# Shaping a small helical binder against the ferric uptake regulation protein

An arginine juts from a helix of the ferric uptake regulation protein, right beside a tyrosine, so that a positive charge and an aromatic ring sit side by side. This protein, a regulator of iron uptake in Gammaproteobacteria, is the target of a 67-residue minibinder. None of these binders has been made or assayed, and all structures and binding outcomes are predictions.

Target sequence: MTETELLIKKVGLKVTSARVKILTMLEFANPRHLSAEDIYKQLLDEGETLGLATVYRVLNQFADTGLVTRHNFEGNSAIFERASGHHDHLICQSCGKIIEFNDPVIDTRLEEIAKEYHLKLTTKDLALFGKCQCEDHNSSNDN

Starting binder: GQLDRAETKAEIRSMFEAAKERNGGYLTLRDFYDVPDRFYALHPNLDEEDKDMADQVLDEAFAEVRQ

The binder's second helix sets Tyr33, Pro36 and Asp37 around the target's Tyr56. Its third helix offers Glu48, Asp52 and Asp55 to the target's Arg57, and Asp59 to the target's Gly51 through Thr54. Each variant is built on the best design so far and compared with it.

## Leu58Ile/Phe62Asp

Leu58Ile/Phe62Asp underperforms the start in silico. Both positions lie in the binder's third helix, where Phe62 rests on the target's Ala53 and Leu58 grazes it. The variant has no reliable docked arrangement. Aspartate is a poor partner for a methyl group, though either mutation could be responsible.

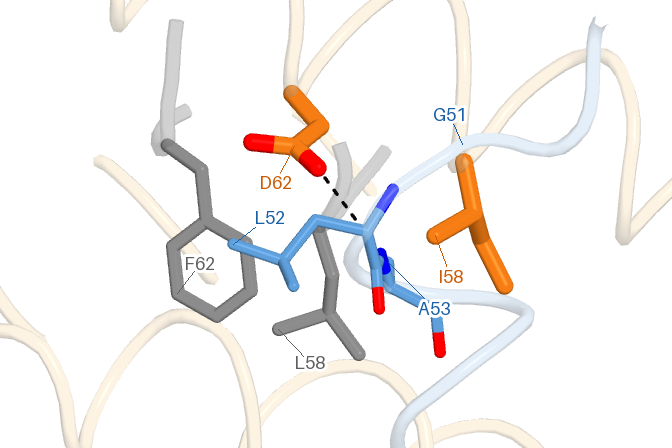
Leu58Ile/Phe62Asp near the target's Gly51, Leu52 and Ala53, with old side chains gray, new ones orange and target residues blue. In every panel, a dashed line is a polar contact in that particular model; only those that persist from model to model count as bonds in the text.

## Tyr33Asn/Glu48Thr

Tyr33Asn/Glu48Thr is a poorer predicted binder, with an uncertain placement. It removes a ring that lies against the target's Ala36, Tyr56 and Ser77, along with an acid that pairs with the target's Arg19 and Arg57.

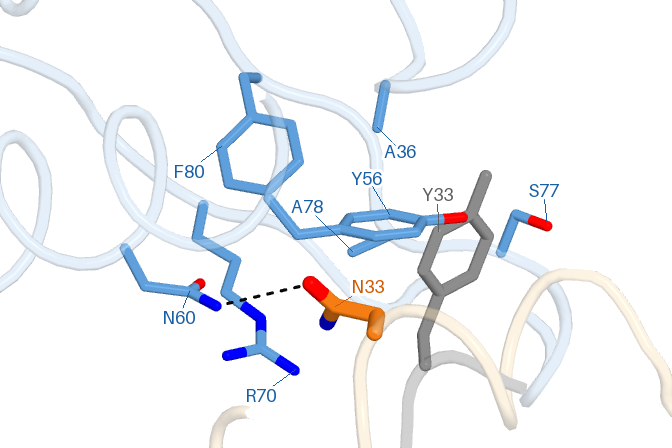
Tyr33Asn near the target's Ala36, Tyr56 and Ser77.

## Tyr33Asp

Tyr33Asp is predicted to be harmful, and the binder finds no convincing position. A short, charged side chain probably cannot cover the target's Ala36 and Tyr56 as the ring does in this starting design.

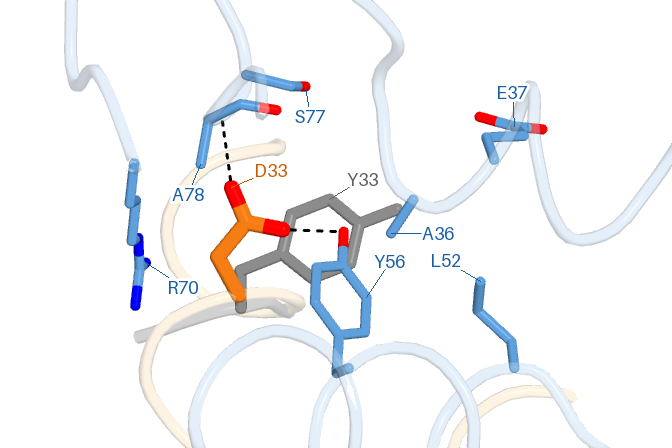
Tyr33Asp near the target's Ala36, Leu52 and Tyr56.

## Tyr33Asn

With Tyr33Asn alone, the modelled interaction gets weaker. Docking is again unresolved. Asparagine is neutral and about the size of aspartate, which suggests that the start suffers from losing the ring, whatever the replacement's charge.

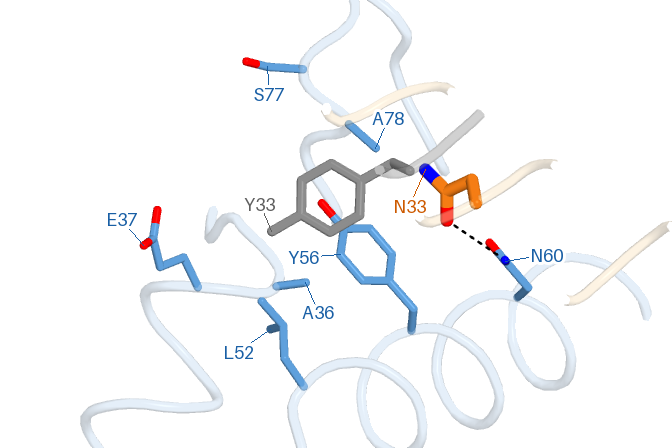
Tyr33Asn near the target's Ala36, Tyr56 and Asn60.

## Tyr33Asn/Asp59His

Tyr33Asn/Asp59His is expected to be a weaker binder and has no dependable placement. The binder's Asp59 hydrogen-bonds to the target's Thr54 and to the backbone of Leu52 and Ala53, a role histidine may struggle to copy. Since Tyr33Asn is costly by itself, histidine's share is unknown.

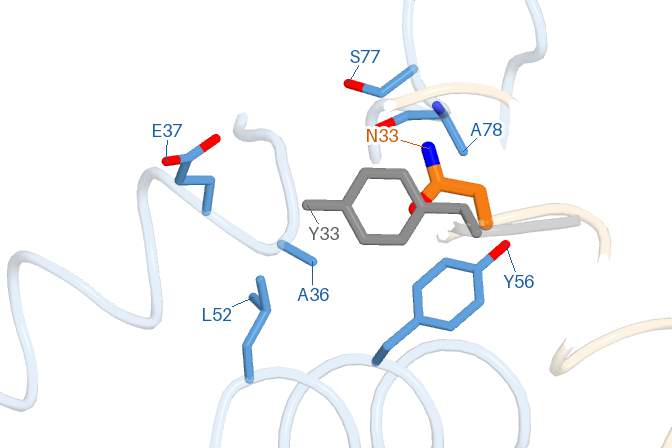
Tyr33Asn near the target's Ala36 and Tyr56, with the variant laid onto the earlier design's pose.

## Asp55Glu

Asp55Glu underperforms in silico. The binder's Asp55, in the third helix, nestles against the target's Thr54 and forms a salt bridge with Arg57. Glutamate keeps the charge but adds a methylene, and the complex becomes uncertain. The fit apparently depends on length as well as charge.

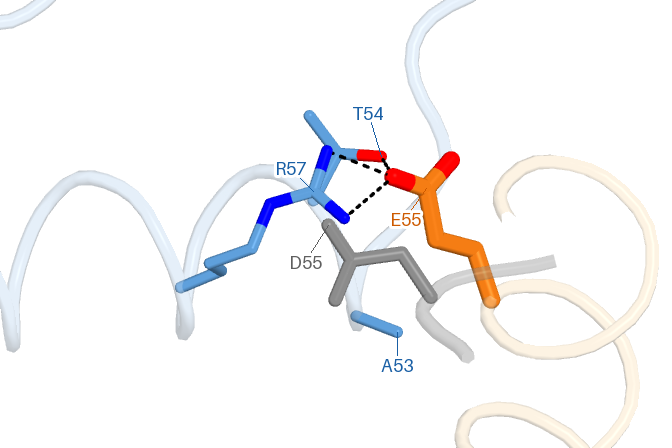
Asp55Glu near the target's Ala53, Thr54 and Arg57.

## Pro36Lys/Asp37Leu

Pro36Lys/Asp37Leu is a poorer predicted binder, with no trustworthy docking. Both original residues touch the target's Tyr56, and Asp37 also hydrogen-bonds to Tyr56 and Asn60 and pairs with Arg70. Leucine cannot make those polar links, and lysine brings positive charge toward a basic surface. Either could matter.

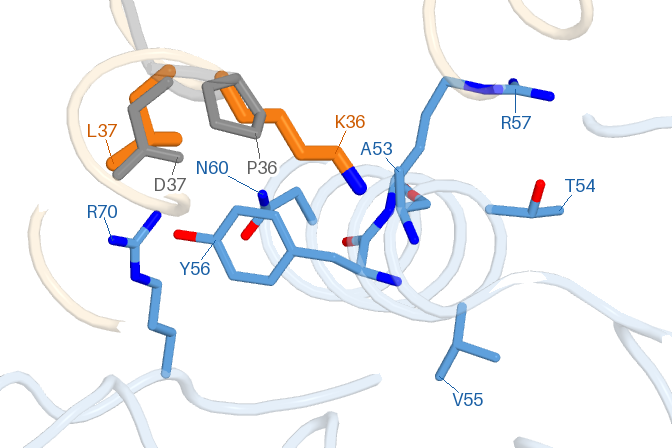
Pro36Lys/Asp37Leu near the target's Tyr56, Asn60 and Arg70, with the variant laid onto the earlier design's pose.

## Pro36Leu

Pro36Leu outperforms the start in silico by a wide margin. Proline touches only the target's Tyr56, while leucine reaches Ala53 too. The gain may come from this nonpolar contact, or from relieving the second helix of a proline, which lacks the backbone NH used in helical hydrogen bonds.

Elsewhere, the binder's Asp59 gives up its hydrogen bond to the target's Leu52 backbone and its packing on Ala53. This variant becomes the best design so far.

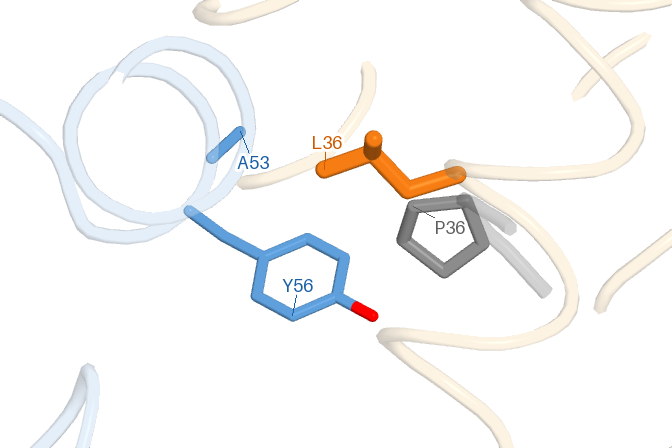
Pro36Leu near the target's Ala53 and Tyr56.

## Asp52Trp/Asp59Lys

Asp52Trp/Asp59Lys is expected to be a much weaker binder, and it cannot be placed reliably. The binder's Asp52 pairs with the target's Arg57, and Asp59 accepts a hydrogen bond from the target's Ala53 backbone. Neither new side chain can take over those roles, though their separate costs are unknown.

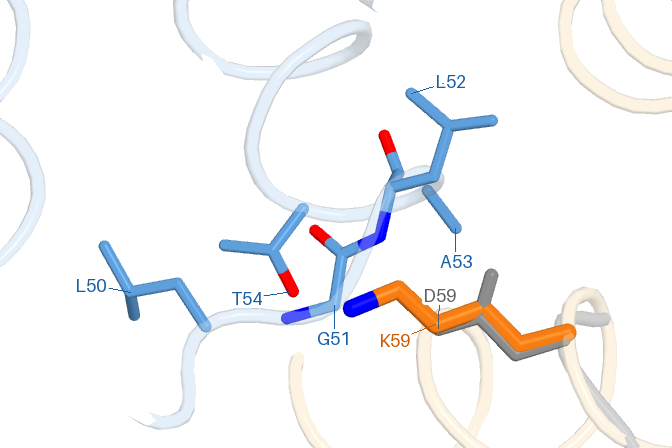
Asp59Lys near the target's Gly51, Leu52 and Ala53, with the variant laid onto the earlier design's pose.

## Phe32Trp/Tyr33Leu

Phe32Trp/Tyr33Leu makes the modelled interaction far weaker. In the second helix, Phe32 covers the target's Leu52 and Ala53, while Tyr33 covers Ala36, Leu52 and Tyr56. The new pair stays hydrophobic yet yields no clear complex, hinting that shape matters here.

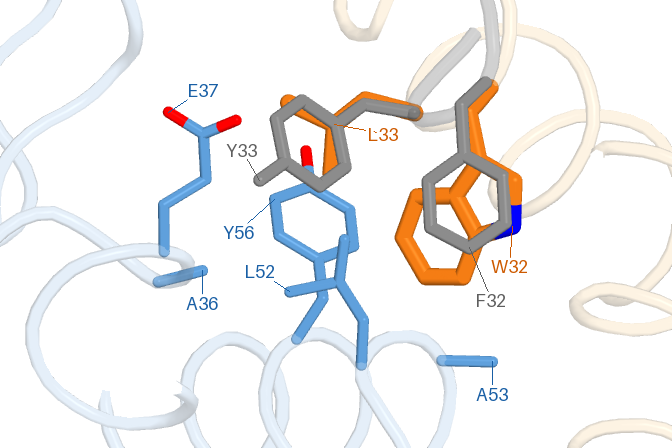
Phe32Trp/Tyr33Leu near the target's Leu52, Ala53 and Tyr56, with the variant laid onto the earlier design's pose.

## Tyr33Asp/Lys51Leu

Tyr33Asp/Lys51Leu is predicted to be harmless but no improvement, and is not kept. The binder's Asp33 leaves the target's Ala36 and Leu52, stays against Tyr56, hydrogen-bonds to Asn60 and pairs with Arg70. Leu51 lies on the target's Arg57 as lysine did, without the like charge.

The binder's Phe32 now reaches the target's Tyr56, while its Asp37 loses that tyrosine and its Glu48 loses the target's Arg19. Tyr33Asp underperformed in the start, so Leu36, Leu51 or both may be compensating.

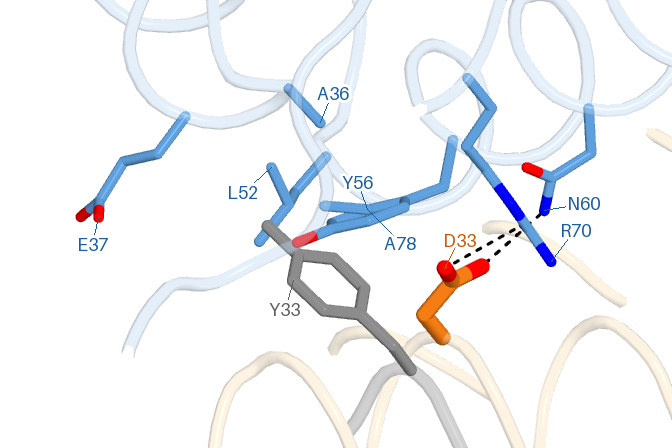
Tyr33Asp near the target's Tyr56, Asn60 and Arg70.

## Arg30Gln/Lys51Met

Arg30Gln/Lys51Met is a better predicted binder. The binder's Arg30 only brushes the target's Asn76, and glutamine makes no lasting contact. In the third helix, methionine keeps lysine's packing on the target's Arg57 without its positive charge, and the binder's Glu48 picks up contact with the target's Lys14.

Reduced repulsion is a plausible explanation, but neither mutation is tried alone. Both join Leu36 in the best design so far.

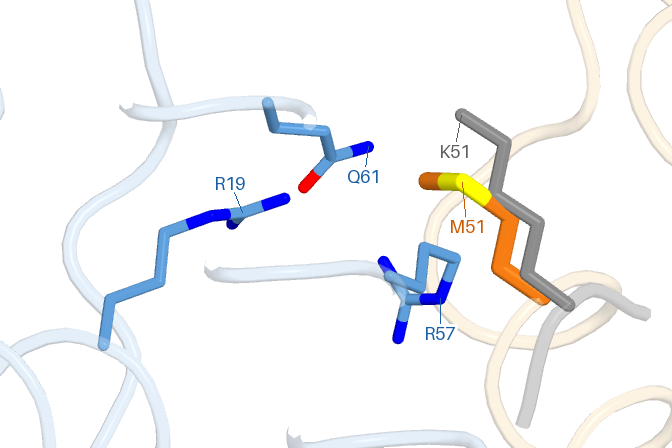
Lys51Met near the target's Arg19, Arg57 and Gln61.

## Tyr33Phe

Tyr33Phe leaves the modelled interaction essentially unchanged and is not adopted. The ring still covers the target's Ala36, Leu52 and Tyr56, but loses its contact and hydrogen bond with Glu37. The hydroxyl seems dispensable.

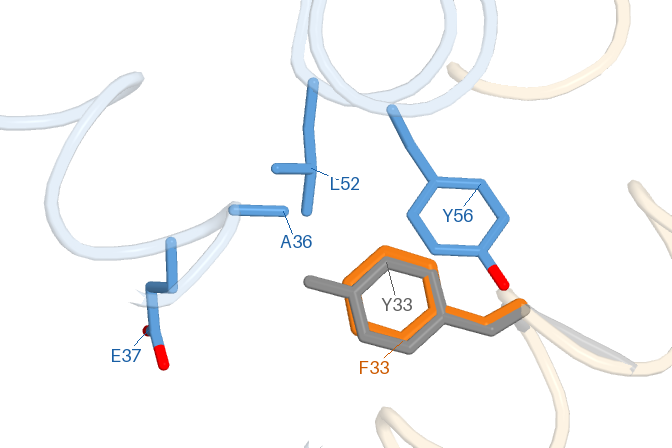
Tyr33Phe near the target's Ala36, Glu37, Leu52 and Tyr56.

## Leu29Val/Phe32Trp

Leu29Val/Phe32Trp underperforms badly in silico. Valine hardly reaches the target's Glu37, on which Leu29 rested. Tryptophan still meets the target's Leu52 and Ala53, but the binder's Tyr33 slips off Leu52. Both variants carrying Trp32 fare very poorly, so its bulk is a suspect, although each has another mutation.

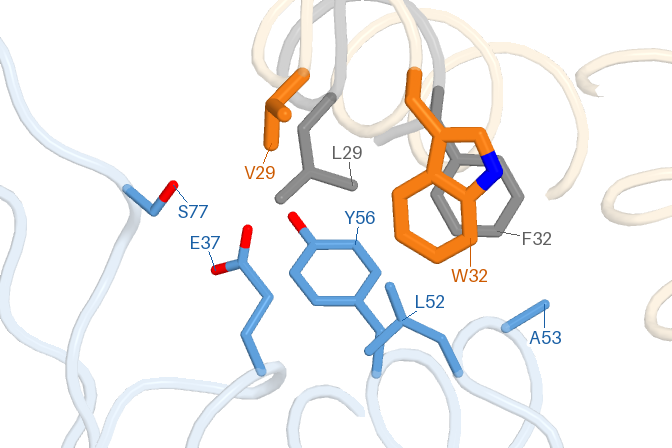
Leu29Val/Phe32Trp near the target's Glu37, Leu52 and Ala53.

## Phe32Tyr

Phe32Tyr is expected to bind about equally well and is not carried forward. Tyrosine keeps the packing on the target's Leu52 and Ala53 and adds a hydrogen bond to the Ala53 backbone. The binder's Asp59 also bonds to the target's Leu52 backbone again.

The binder's Tyr33 loses the target's Leu52 here too, so that loss alone is unlikely to explain the previous variant's large drop.

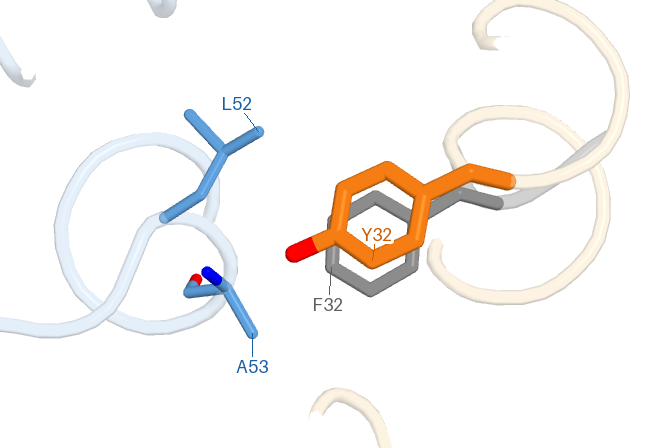
Phe32Tyr near the target's Leu52 and Ala53.

## Asp37Asn/Glu48Lys

Asp37Asn/Glu48Lys is predicted to be harmful. The binder's Asn37 keeps the hydrogen bond to the target's Tyr56 and adds one to Asn60, though it no longer packs on the ring. Lys48 abandons the target's Lys14 and the salt bridge with Arg19, merely skimming Thr16. Reversing a charge beside basic residues is the likelier cause, but this is not isolated.

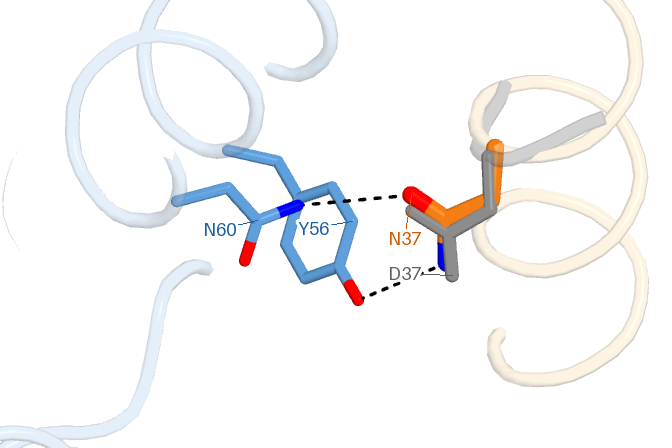
Asp37Asn near the target's Tyr56 and Asn60.

## Asp55Tyr

Asp55Tyr is a far poorer predicted binder, with no credible docked structure. The binder's Asp55 fits against the target's Ala53, Thr54 and Arg57, hydrogen-bonding to the threonine and pairing with the arginine. Tyrosine is uncharged and much larger. Together with Asp55Glu, this points to a tight spot suited to a short acid.

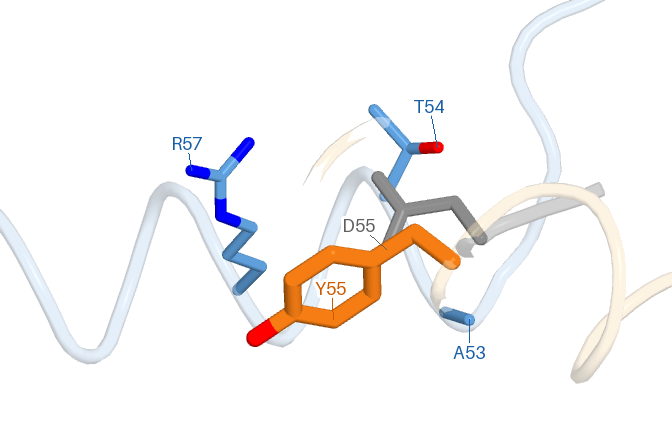
Asp55Tyr near the target's Ala53, Thr54 and Arg57.

## Leu36Ala/Ala61Val

Leu36Ala/Ala61Val performs about the same in silico and is set aside. The binder's Ala36 keeps contact with the target's Tyr56 but loses Ala53, and position 61 has no persistent target contact with either residue. Unless valine compensates indirectly, the earlier gain from Pro36Leu may owe more to removing proline than to adding bulk.

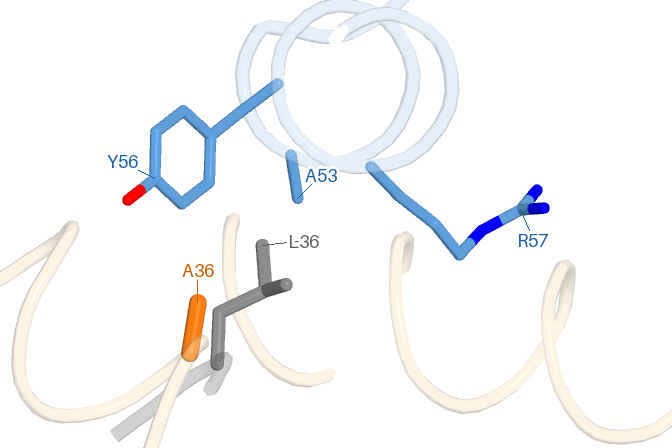
Leu36Ala near the target's Ala53, Tyr56 and Arg57.

## What this target wants

The best design overall carries Arg30Gln/Pro36Leu/Lys51Met. It is a far better predicted binder than the start, with a confidently modelled interface.

Final binder: GQLDRAETKAEIRSMFEAAKERNGGYLTLQDFYDVLDRFYALHPNLDEEDMDMADQVLDEAFAEVRQ

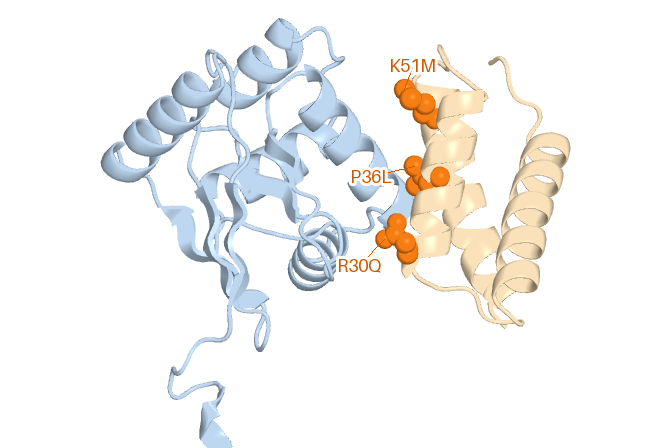
The final complex, with the target pale blue, the binder pale orange and the side chains that differ from the start as orange spheres.

On the binder's second helix, the predictions favor nonpolar cover for the target's Ala36, Leu52, Ala53 and Tyr56. Phenylalanine or tyrosine suits both positions 32 and 33, with aspartate tolerated at 33 only alongside Leu36 and Leu51. Position 36 favors a helix-friendly residue such as leucine, or possibly alanine. The binder's Asp37 supplies a hydrogen bond to the target's Tyr56.

On the third helix, they favor keeping the acids: Glu48 for the target's Arg19, Asp52 and Asp55 for Arg57, and Asp59 for the Ala53 backbone. The evidence is most direct for Asp55, as the others change only in pairs. The binder's Tyr40 and an uncharged Met51 pack against the target's Arg57.

The predictions argue against proline at binder position 36 and against longer or bulkier residues at 55. More tentatively, they disfavor tryptophan at 32 and positive charge facing the target's arginines.